A surface built from helices poses an awkward chemical problem. Its backbone hydrogen bonds are mostly spoken for, so a binder has to work largely with side chains, covering the oily ones without stranding the polar ones. Here that surface belongs to subunit IIA of the bacterial lactose-specific PTS transporter, and the binder is a nanobody.

Target: MEKYEQIAFQIISNVGMAKSTFMEAISKSKEGNYTDADNLLKEGNQYLIDGHKVHKDLIQEEAKGESIPMNLLLVHAEDQLMSSEIIKEMAKELIYIHKHYKNN

Starting nanobody: QVQLVESGGGLVQAGGSLRLSCAASGFTEKINAMWWYRQAPGKEREWVAAIFISDGFIWYADSVKGRFTISRDNAKNTVYLQMNSLKPEDTAVYYCNVGTGVPGQPLPEYWGQGTQVTVSA

The two are predicted to dock like this:
């Protein structure tokens, strides 16, 4: 029954924390607080890793030949994983820019 | 102390309405999702509705779409479930849960004591 909903909820929850944390890291770099920005980037990346660990459960069920329901909840979980990866890469670049161009 | 306190259950006739509340307290981590599920005797738990704070996404199970509405109080860690047009098959103990965690730790599953909803024919 609803292990797939629980998996989706956990993915969305973890990657939502990652996205929020990456956005906070960018904000700290704009304030010149690069130590906090770097720490937040690490923290956000750990949330993203946790989201991927939960996502592996879904992959394992599909590999067993289980029919995985295709619904908006699962589609949302997948799109949030991708968007969080993109935001991570953008946060890394923005922190680098603020750190190396603001004082130099 | 982490706490989830469900309330608002009761006995109601079919076609009636109830409003459930879930107050979350004692969390040091940010809460980024809140949801409801229910369990009737002898049945597996069923996810009912969820609200995701980071992106505003709201989800409903097919069995409750159009009858139940999830909402939250932005000033408090409180989620509500407005249940309209109740049916006897909605009879269950209703629980809430929250999405939160410590990075690198397993996602904990928090449970309240639940609130009983009984819908008579």
């Amino acid at each position: 029954m609803e292990k797939y909903e629980q998996i989706a909820f956990q993915i969305i929850s973890n990657v939502g924390m990652a996205k929020s944390t990456f956005m906070e890291a960018i904000s700290k770099s704009k304030e010149g607080n690069y130590t906090d920005a770097d720490n937040l980037l690490k923290e956000g990346n750990q949330y993203l890793i946790d989201g991927h660990k939960v996502h592996k459960d879904l992959i394992q069920e599909e590999a067993k030949g289980e029919s995985i329901p295709m619904n908006l909840l699962l589609v949302h979980a997948e799109d949030q994983l991708m968007s969080s990866e993109i935001i991570k890469e953008m946060a890394k670049e923005l922190i680098y820019i603020h750190k190396h161009y603001k004082n130099n | 102390q982490v706490q989830l306190v469900e309330s608002g259950g009761g006995l109601v006739q079919a076609g009636g309405s109830l409003r459930l509340s879930c107050a979350a307290s004692g969390f040091t981590e940010k809460i980024n999702a809140m949801w409801w599920y229910r369990q009737a005797p002898g049945k597996e738990r069923e996810w009912v509705a969820a609200i995701f704070i980071s992106d505003g996404f709201i989800w409903y199970a097919d069995s409750v779409k159009g009858r139940f509405t999830i909402s939250r109080d932005n000033a408090k860690n409180t989620v509500y479930l407005q249940m309209n047009s109740l049916k006897p098959e909605d009879t269950a103990v209703y629980y809430c849960n929250v999405g939160t965690g410590v990075p690198g730790q397993p996602l904990p599953e928090y449970w309240g004591q639940g609130t009983q909803v009984t819908v008579s024919a």

Numbering runs sequentially along each chain, without an antibody scheme. Nothing here is measured in a lab: every structure and outcome is computed. Each trial makes one swap in the best design so far and is compared with it.

Does Gly101Pro, in CDR3, make the nanobody bind more poorly or more strongly? Prediction: more strongly, and the swap is kept. Glycine offers a backbone hydrogen bond to the target's Tyr47. Proline gives that up but lays its ring against Ser13, Asn14, Met17 and Tyr47. The wider contact, perhaps helped by a stiffer loop, seems to outweigh the lost bond.

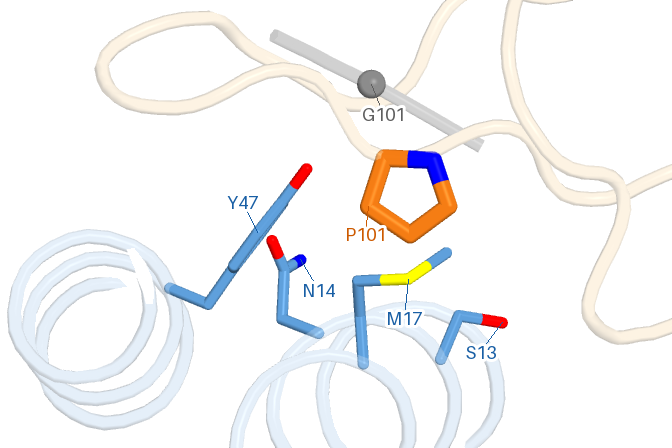
Gly101Pro with target Ser13, Asn14, Met17 and Tyr47; in the close-ups, the old side chain is gray, the new one orange and target residues blue. In every panel, a dashed line is a polar contact in that particular model; some don't hold up in repeat predictions, and the text doesn't count them.

What does Gly104His do to affinity? Prediction: it lowers it sharply. This CDR3 glycine hydrogen-bonds through its backbone to the target's Asp50. With histidine, the complex has no reliable arrangement, so there are no new contacts to interpret. The loop may need a shape that glycine adopts most easily.

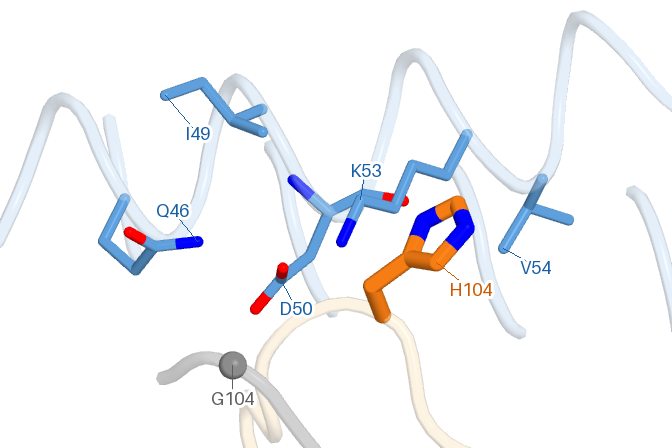
Gly104His laid onto the earlier design's pose, with target Gln46, Asp50 and Lys53.

How does Asp55Arg rate as a change to binding? Prediction: very harmful. The CDR2 aspartate hydrogen-bonds to the target's His76. Arginine is much longer and reverses the charge, which plausibly spoils that pairing, though the variant's placement is too uncertain to show how.

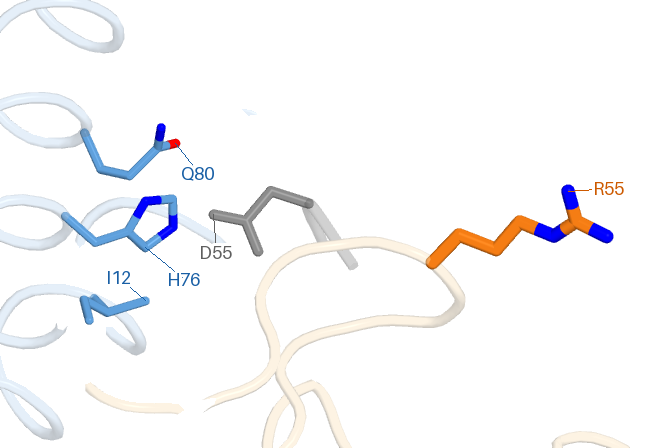
Asp55Arg laid onto the earlier design's pose, with target Ile12, His76 and Gln80.

Next door in CDR2, what does Ser54Ala do to affinity? Prediction: it leaves it about the same, and serine stays. Both residues rest against the target's Gly16, where the lack of a side chain lets a neighbour come close. The serine hydroxyl appears to add little.

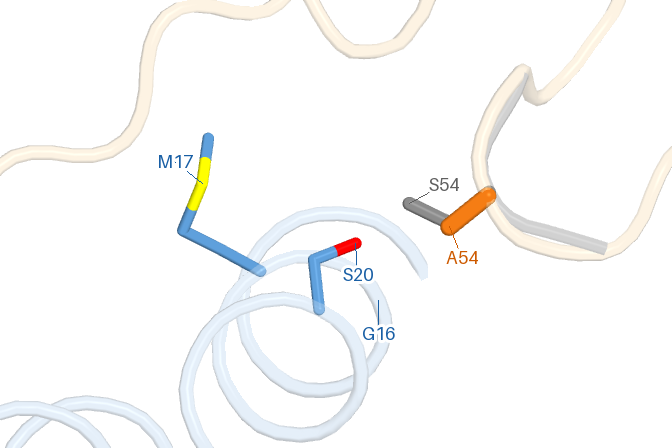
Ser54Ala with target Gly16, Met17 and Ser20.

Does Gly99Phe raise binding? Prediction: no, it lowers it. Glycine, near the start of CDR3, only grazes the target's Ser13, while phenylalanine presses against both Ser13 and Phe9. The added contact does not explain the loss. One possibility is crowding, since several binder side chains already surround Phe9.

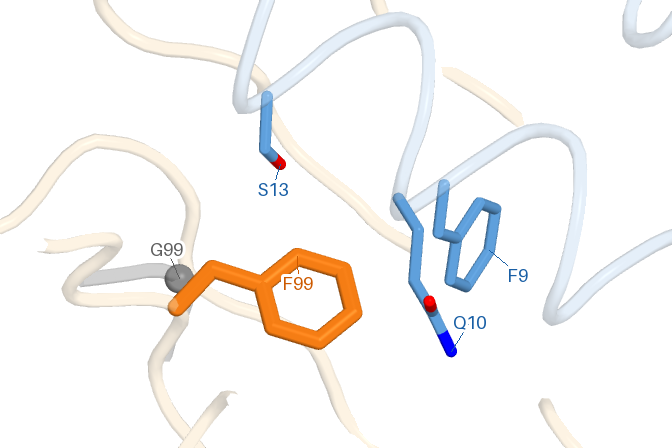
Gly99Phe with target Phe9, Gln10 and Ser13.

Would Gly104Ala give a better binder? Prediction: no, a worse one. The backbone bond to the target's Asp50 disappears, and alanine finds no lasting contact. The whole nanobody shifts: its Asn32 and Pro101 no longer nestle against Ser13, and its Trp59 trades Glu5 for Asn71. That even a methyl group costs something supports the idea that this loop depends on glycine.

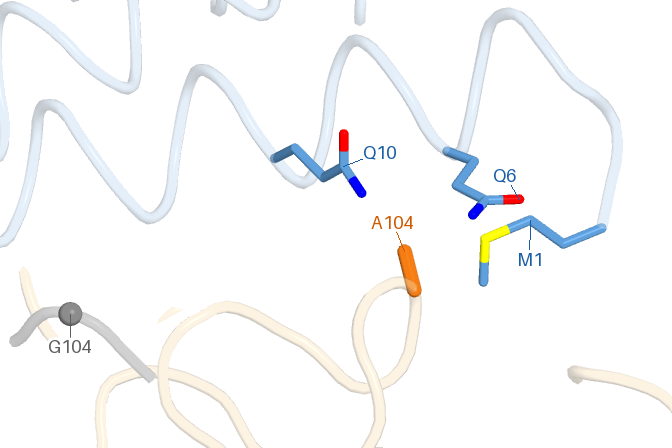
Gly104Ala, with the old binder laid onto the new pose, and target Met1, Gln6 and Gln10.

Does the Phe52Leu variant bind more poorly or more strongly than the best design so far? Prediction: more poorly. In CDR2, phenylalanine spans the target's Phe9 and Ile12, whereas leucine reaches only Ile12. Being hydrophobic is apparently not enough, and the broad aromatic ring seems needed to cover both.

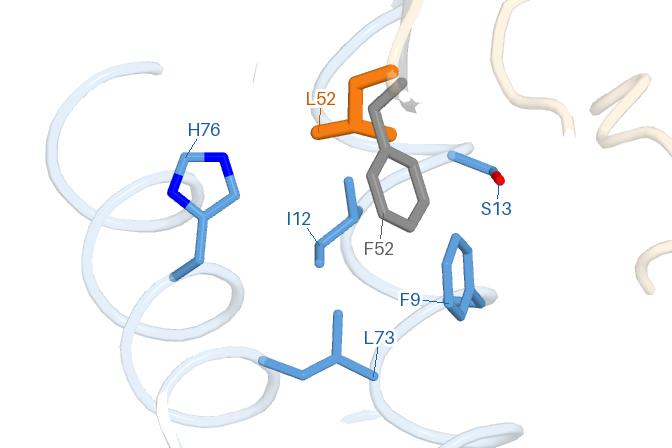
Phe52Leu with target Phe9, Ile12, Leu73 and His76.

What happens to affinity with Phe57Thr? Prediction: it falls. This CDR2 ring lies against the target's Leu73 and His76. Threonine keeps touching His76 and even hydrogen-bonds to it, but leaves Leu73 behind. The new polar bond probably cannot repay the lost hydrophobic cover.

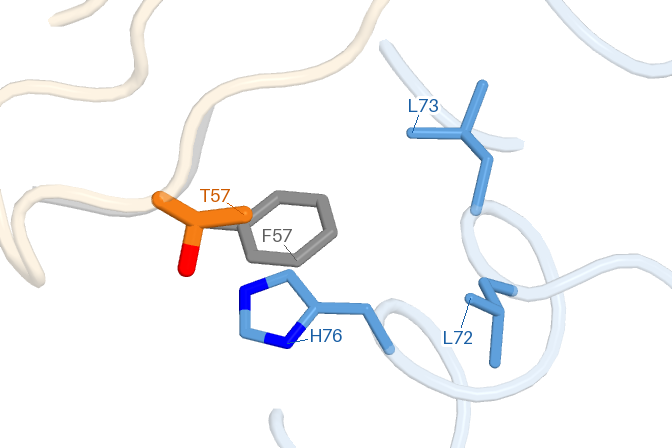
Phe57Thr with target Leu72, Leu73 and His76.

How should we rate Ala33Ile, in CDR1? Prediction: most likely harmful to binding. Alanine just brushes the target's Ser13, and isoleucine reaches Phe9. But the binder's Trp35 loses Phe9, its Asn32 loses a bond to the Ser13 backbone, and its Pro101 loses Asn14. The branched side chain seems to gain its contact by displacing its neighbours.

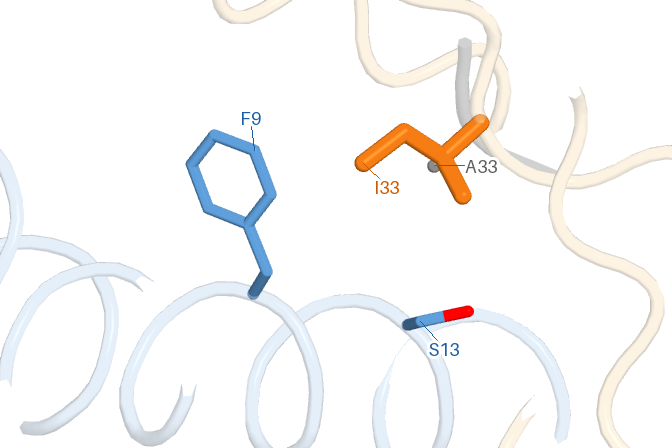
Ala33Ile with target Phe9 and Ser13.

What does Ser54Asp do to affinity? Prediction: it raises it, and the swap is carried forward. Aspartate keeps serine's contact with the target's Gly16 and adds hydrogen bonds to Ser20 and the backbone of Met17. Elsewhere, the binder's framework Arg45 gains a bond to Gln6. Since removing the hydroxyl changed little, the likely benefit is a polar group that reaches partners serine misses.

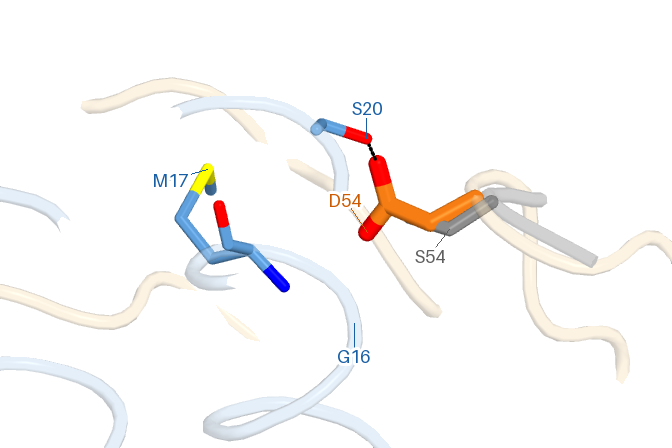
Ser54Asp with target Gly16, Met17 and Ser20.

Does Leu107Met raise binding? Prediction: it does, and methionine joins the best design so far. Both CDR3 side chains lie against the target's Gln10, so the contacts offer no clear explanation. Unbranched, flexible methionine may simply settle more comfortably there.

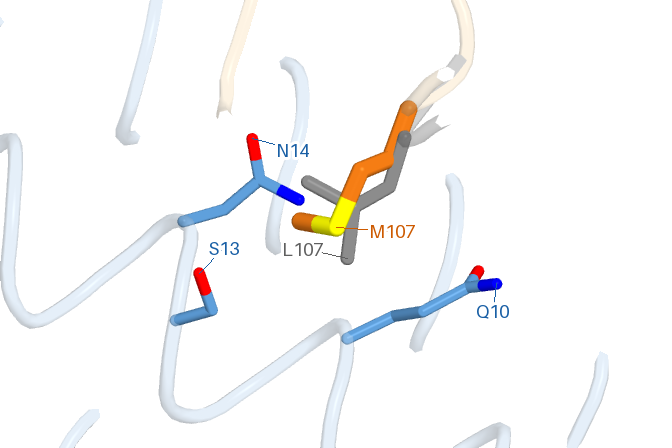
Leu107Met with target Gln10, Ser13 and Asn14.

Would Thr100Asn make a better binder? Prediction: no, a worse one. This CDR3 threonine hardly meets the target's Ser13, and asparagine makes no persistent contact. The losses appear in the binder's CDR1, where Lys30 leaves Met17 and Asn32 gives up its packing and one hydrogen bond with Ser13. Threonine may help hold the neighbouring loop in place.

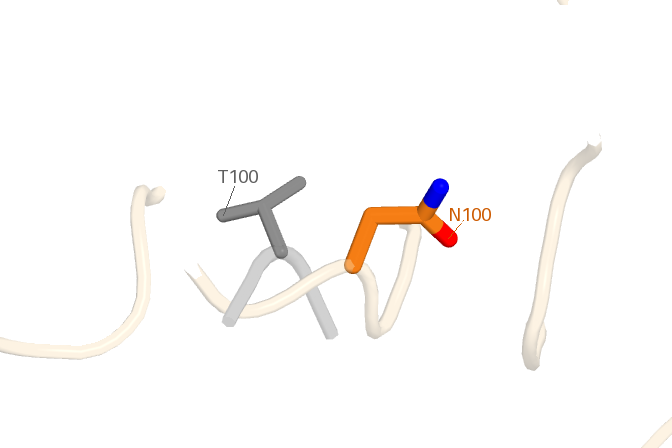
Thr100Asn, with no target residue close enough to be drawn.

Does Pro103Arg weaken binding or strengthen it? Prediction: it weakens it greatly. The CDR3 proline sits against the target's Gln46 and Tyr47, and arginine touches both plus Glu43. Other contacts reshuffle. The binder's Ala33, Phe52 and Met107 each gain one, while Arg45 loses Gln6, Ala50 loses Phe9 and Phe57 loses Ile12. This hardly accounts for so large a drop, but proline's rigidity may be what keeps the loop in shape.

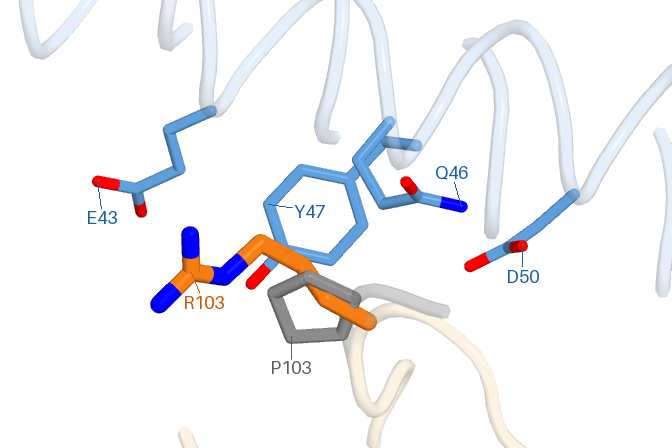
Pro103Arg with target Glu43, Gln46, Tyr47 and Asp50.

What is the effect of Thr100Pro on affinity? Prediction: a large drop. Like threonine, proline only skims the target's Ser13, yet the nanobody moves. Its Asp54 exchanges the bond to Ser20 for a salt bridge with Lys19, and its Arg45 and Trp47 both leave Gln6. New contacts with Met1 and Glu5 do not compensate. Both swaps at position 100 suggest that threonine has a structural role.

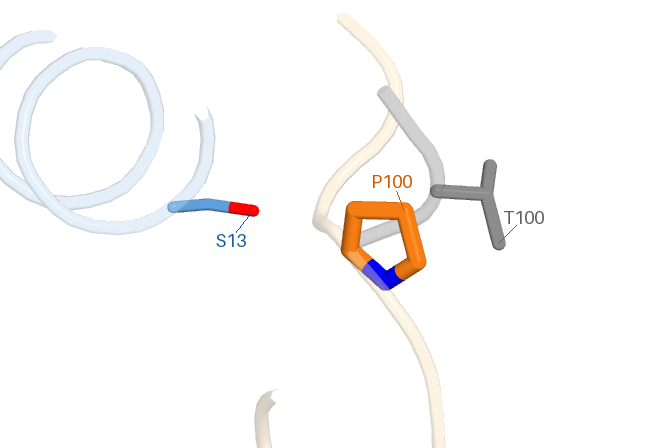
Thr100Pro with target Ser13.

How does Asp55Leu rate? Prediction: most likely harmful to binding. Leucine cannot make aspartate's hydrogen bond to the target's His76 and leans on Gly16 and Gln80 instead. The binder's Met107 picks up Ser13, while its Arg45 loses Gln6. Nonpolar contact looks like a poor substitute for the bond to histidine.

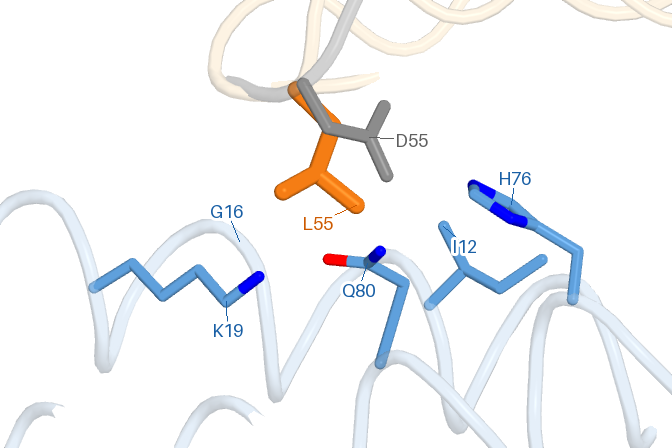
Asp55Leu with target Gly16, His76 and Gln80.

And what does Asp55Tyr do to affinity? Prediction: it reduces it severely. Tyrosine lies against the target's Lys19 in place of bonding to His76. The binder's Met107 again gains Ser13, but its Asp54 loses the bond to Ser20. Arginine, leucine and tyrosine all fare worse than aspartate, suggesting a need for a short, acidic partner for His76.

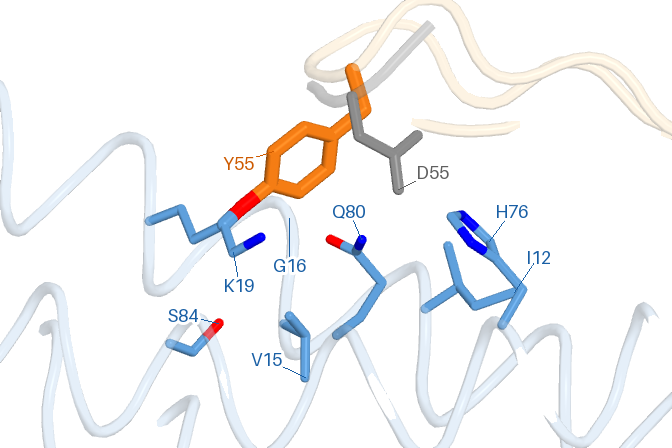
Asp55Tyr with target Lys19, His76 and Gln80.

Does Val102Ile raise binding? Prediction: no, binding is essentially flat, and valine stays. Both CDR3 residues make only glancing contact with the target's Tyr47 and Asp50, so the extra carbon seems to have little to do.

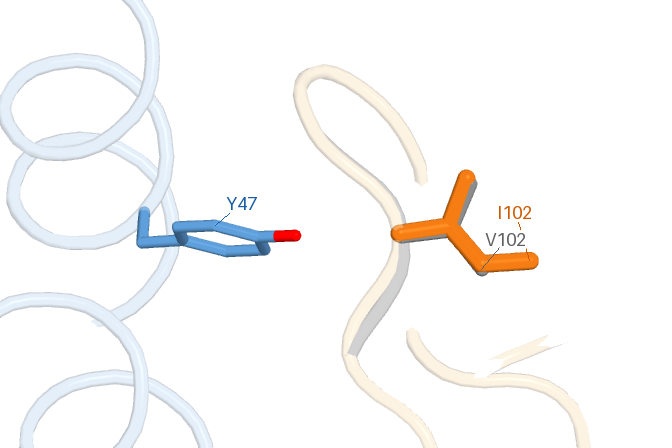
Val102Ile with target Tyr47.

Would Asn32Ser give a better binder? Prediction: no, a worse one. In CDR1, asparagine hydrogen-bonds to both the side chain and the backbone of the target's Ser13, and fits against Ser13 and Met17. Serine scarcely reaches either, probably because it is too short. The binder's Met107 gains Ser13, but its Arg45 loses Gln6 and its Phe57 loses Ile12.

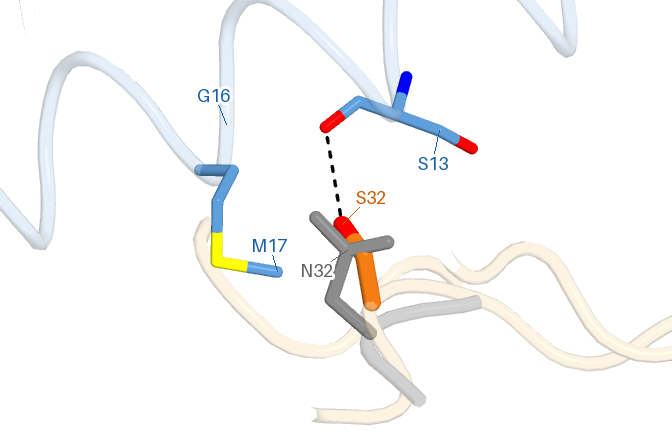
Asn32Ser with target Ser13, Gly16 and Met17.

The best design overall is Ser54Asp/Gly101Pro/Leu107Met. It is predicted to bind far better than the starting nanobody, and its interface is modelled with confidence.

Final nanobody: QVQLVESGGGLVQAGGSLRLSCAASGFTEKINAMWWYRQAPGKEREWVAAIFIDDGFIWYADSVKGRFTISRDNAKNTVYLQMNSLKPEDTAVYYCNVGTPVPGQPMPEYWGQGTQVTVSA

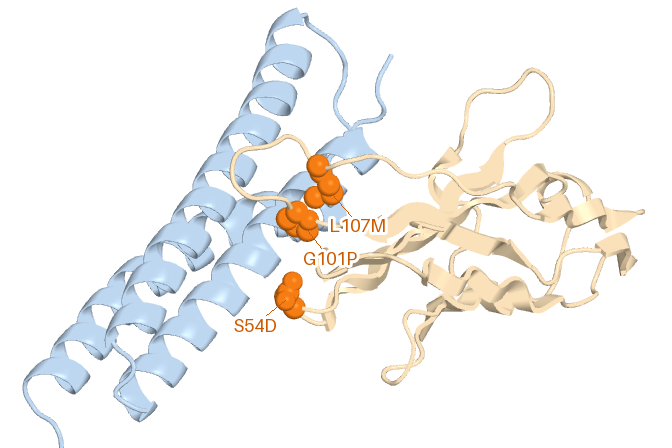
The final complex, with the target pale blue, the binder pale orange and the side chains that differ from the start as orange spheres.

What does this target want? The predictions favor broad aromatic cover over its Phe9, Ile12 and Leu73, supplied by the binder's Trp35, Trp47, Phe52, Phe57 and Trp59, with smaller replacements at 52 and 57 faring worse. Around that patch they favor polar side chains of the right reach: Asn32 for the target's Ser13, Asp54 for Ser20 and the Met17 backbone, and Asp55 for His76. The binder's Arg45 and Glu109 also bond to Gln6, though neither is tested by a swap.

In CDR3, the predictions favor prolines at 101 and 103 against the target's Tyr47, glycine at 104 for the backbone bond to Asp50, and methionine at 107 against Gln10. Position 102 tolerates either valine or isoleucine. They argue against adding bulk at binder positions 33 and 99, giving 104 a side chain, or replacing Thr100, Pro103 or Asp55. On this surface, a new contact appears to be worth having mainly when it leaves the surrounding ones in place.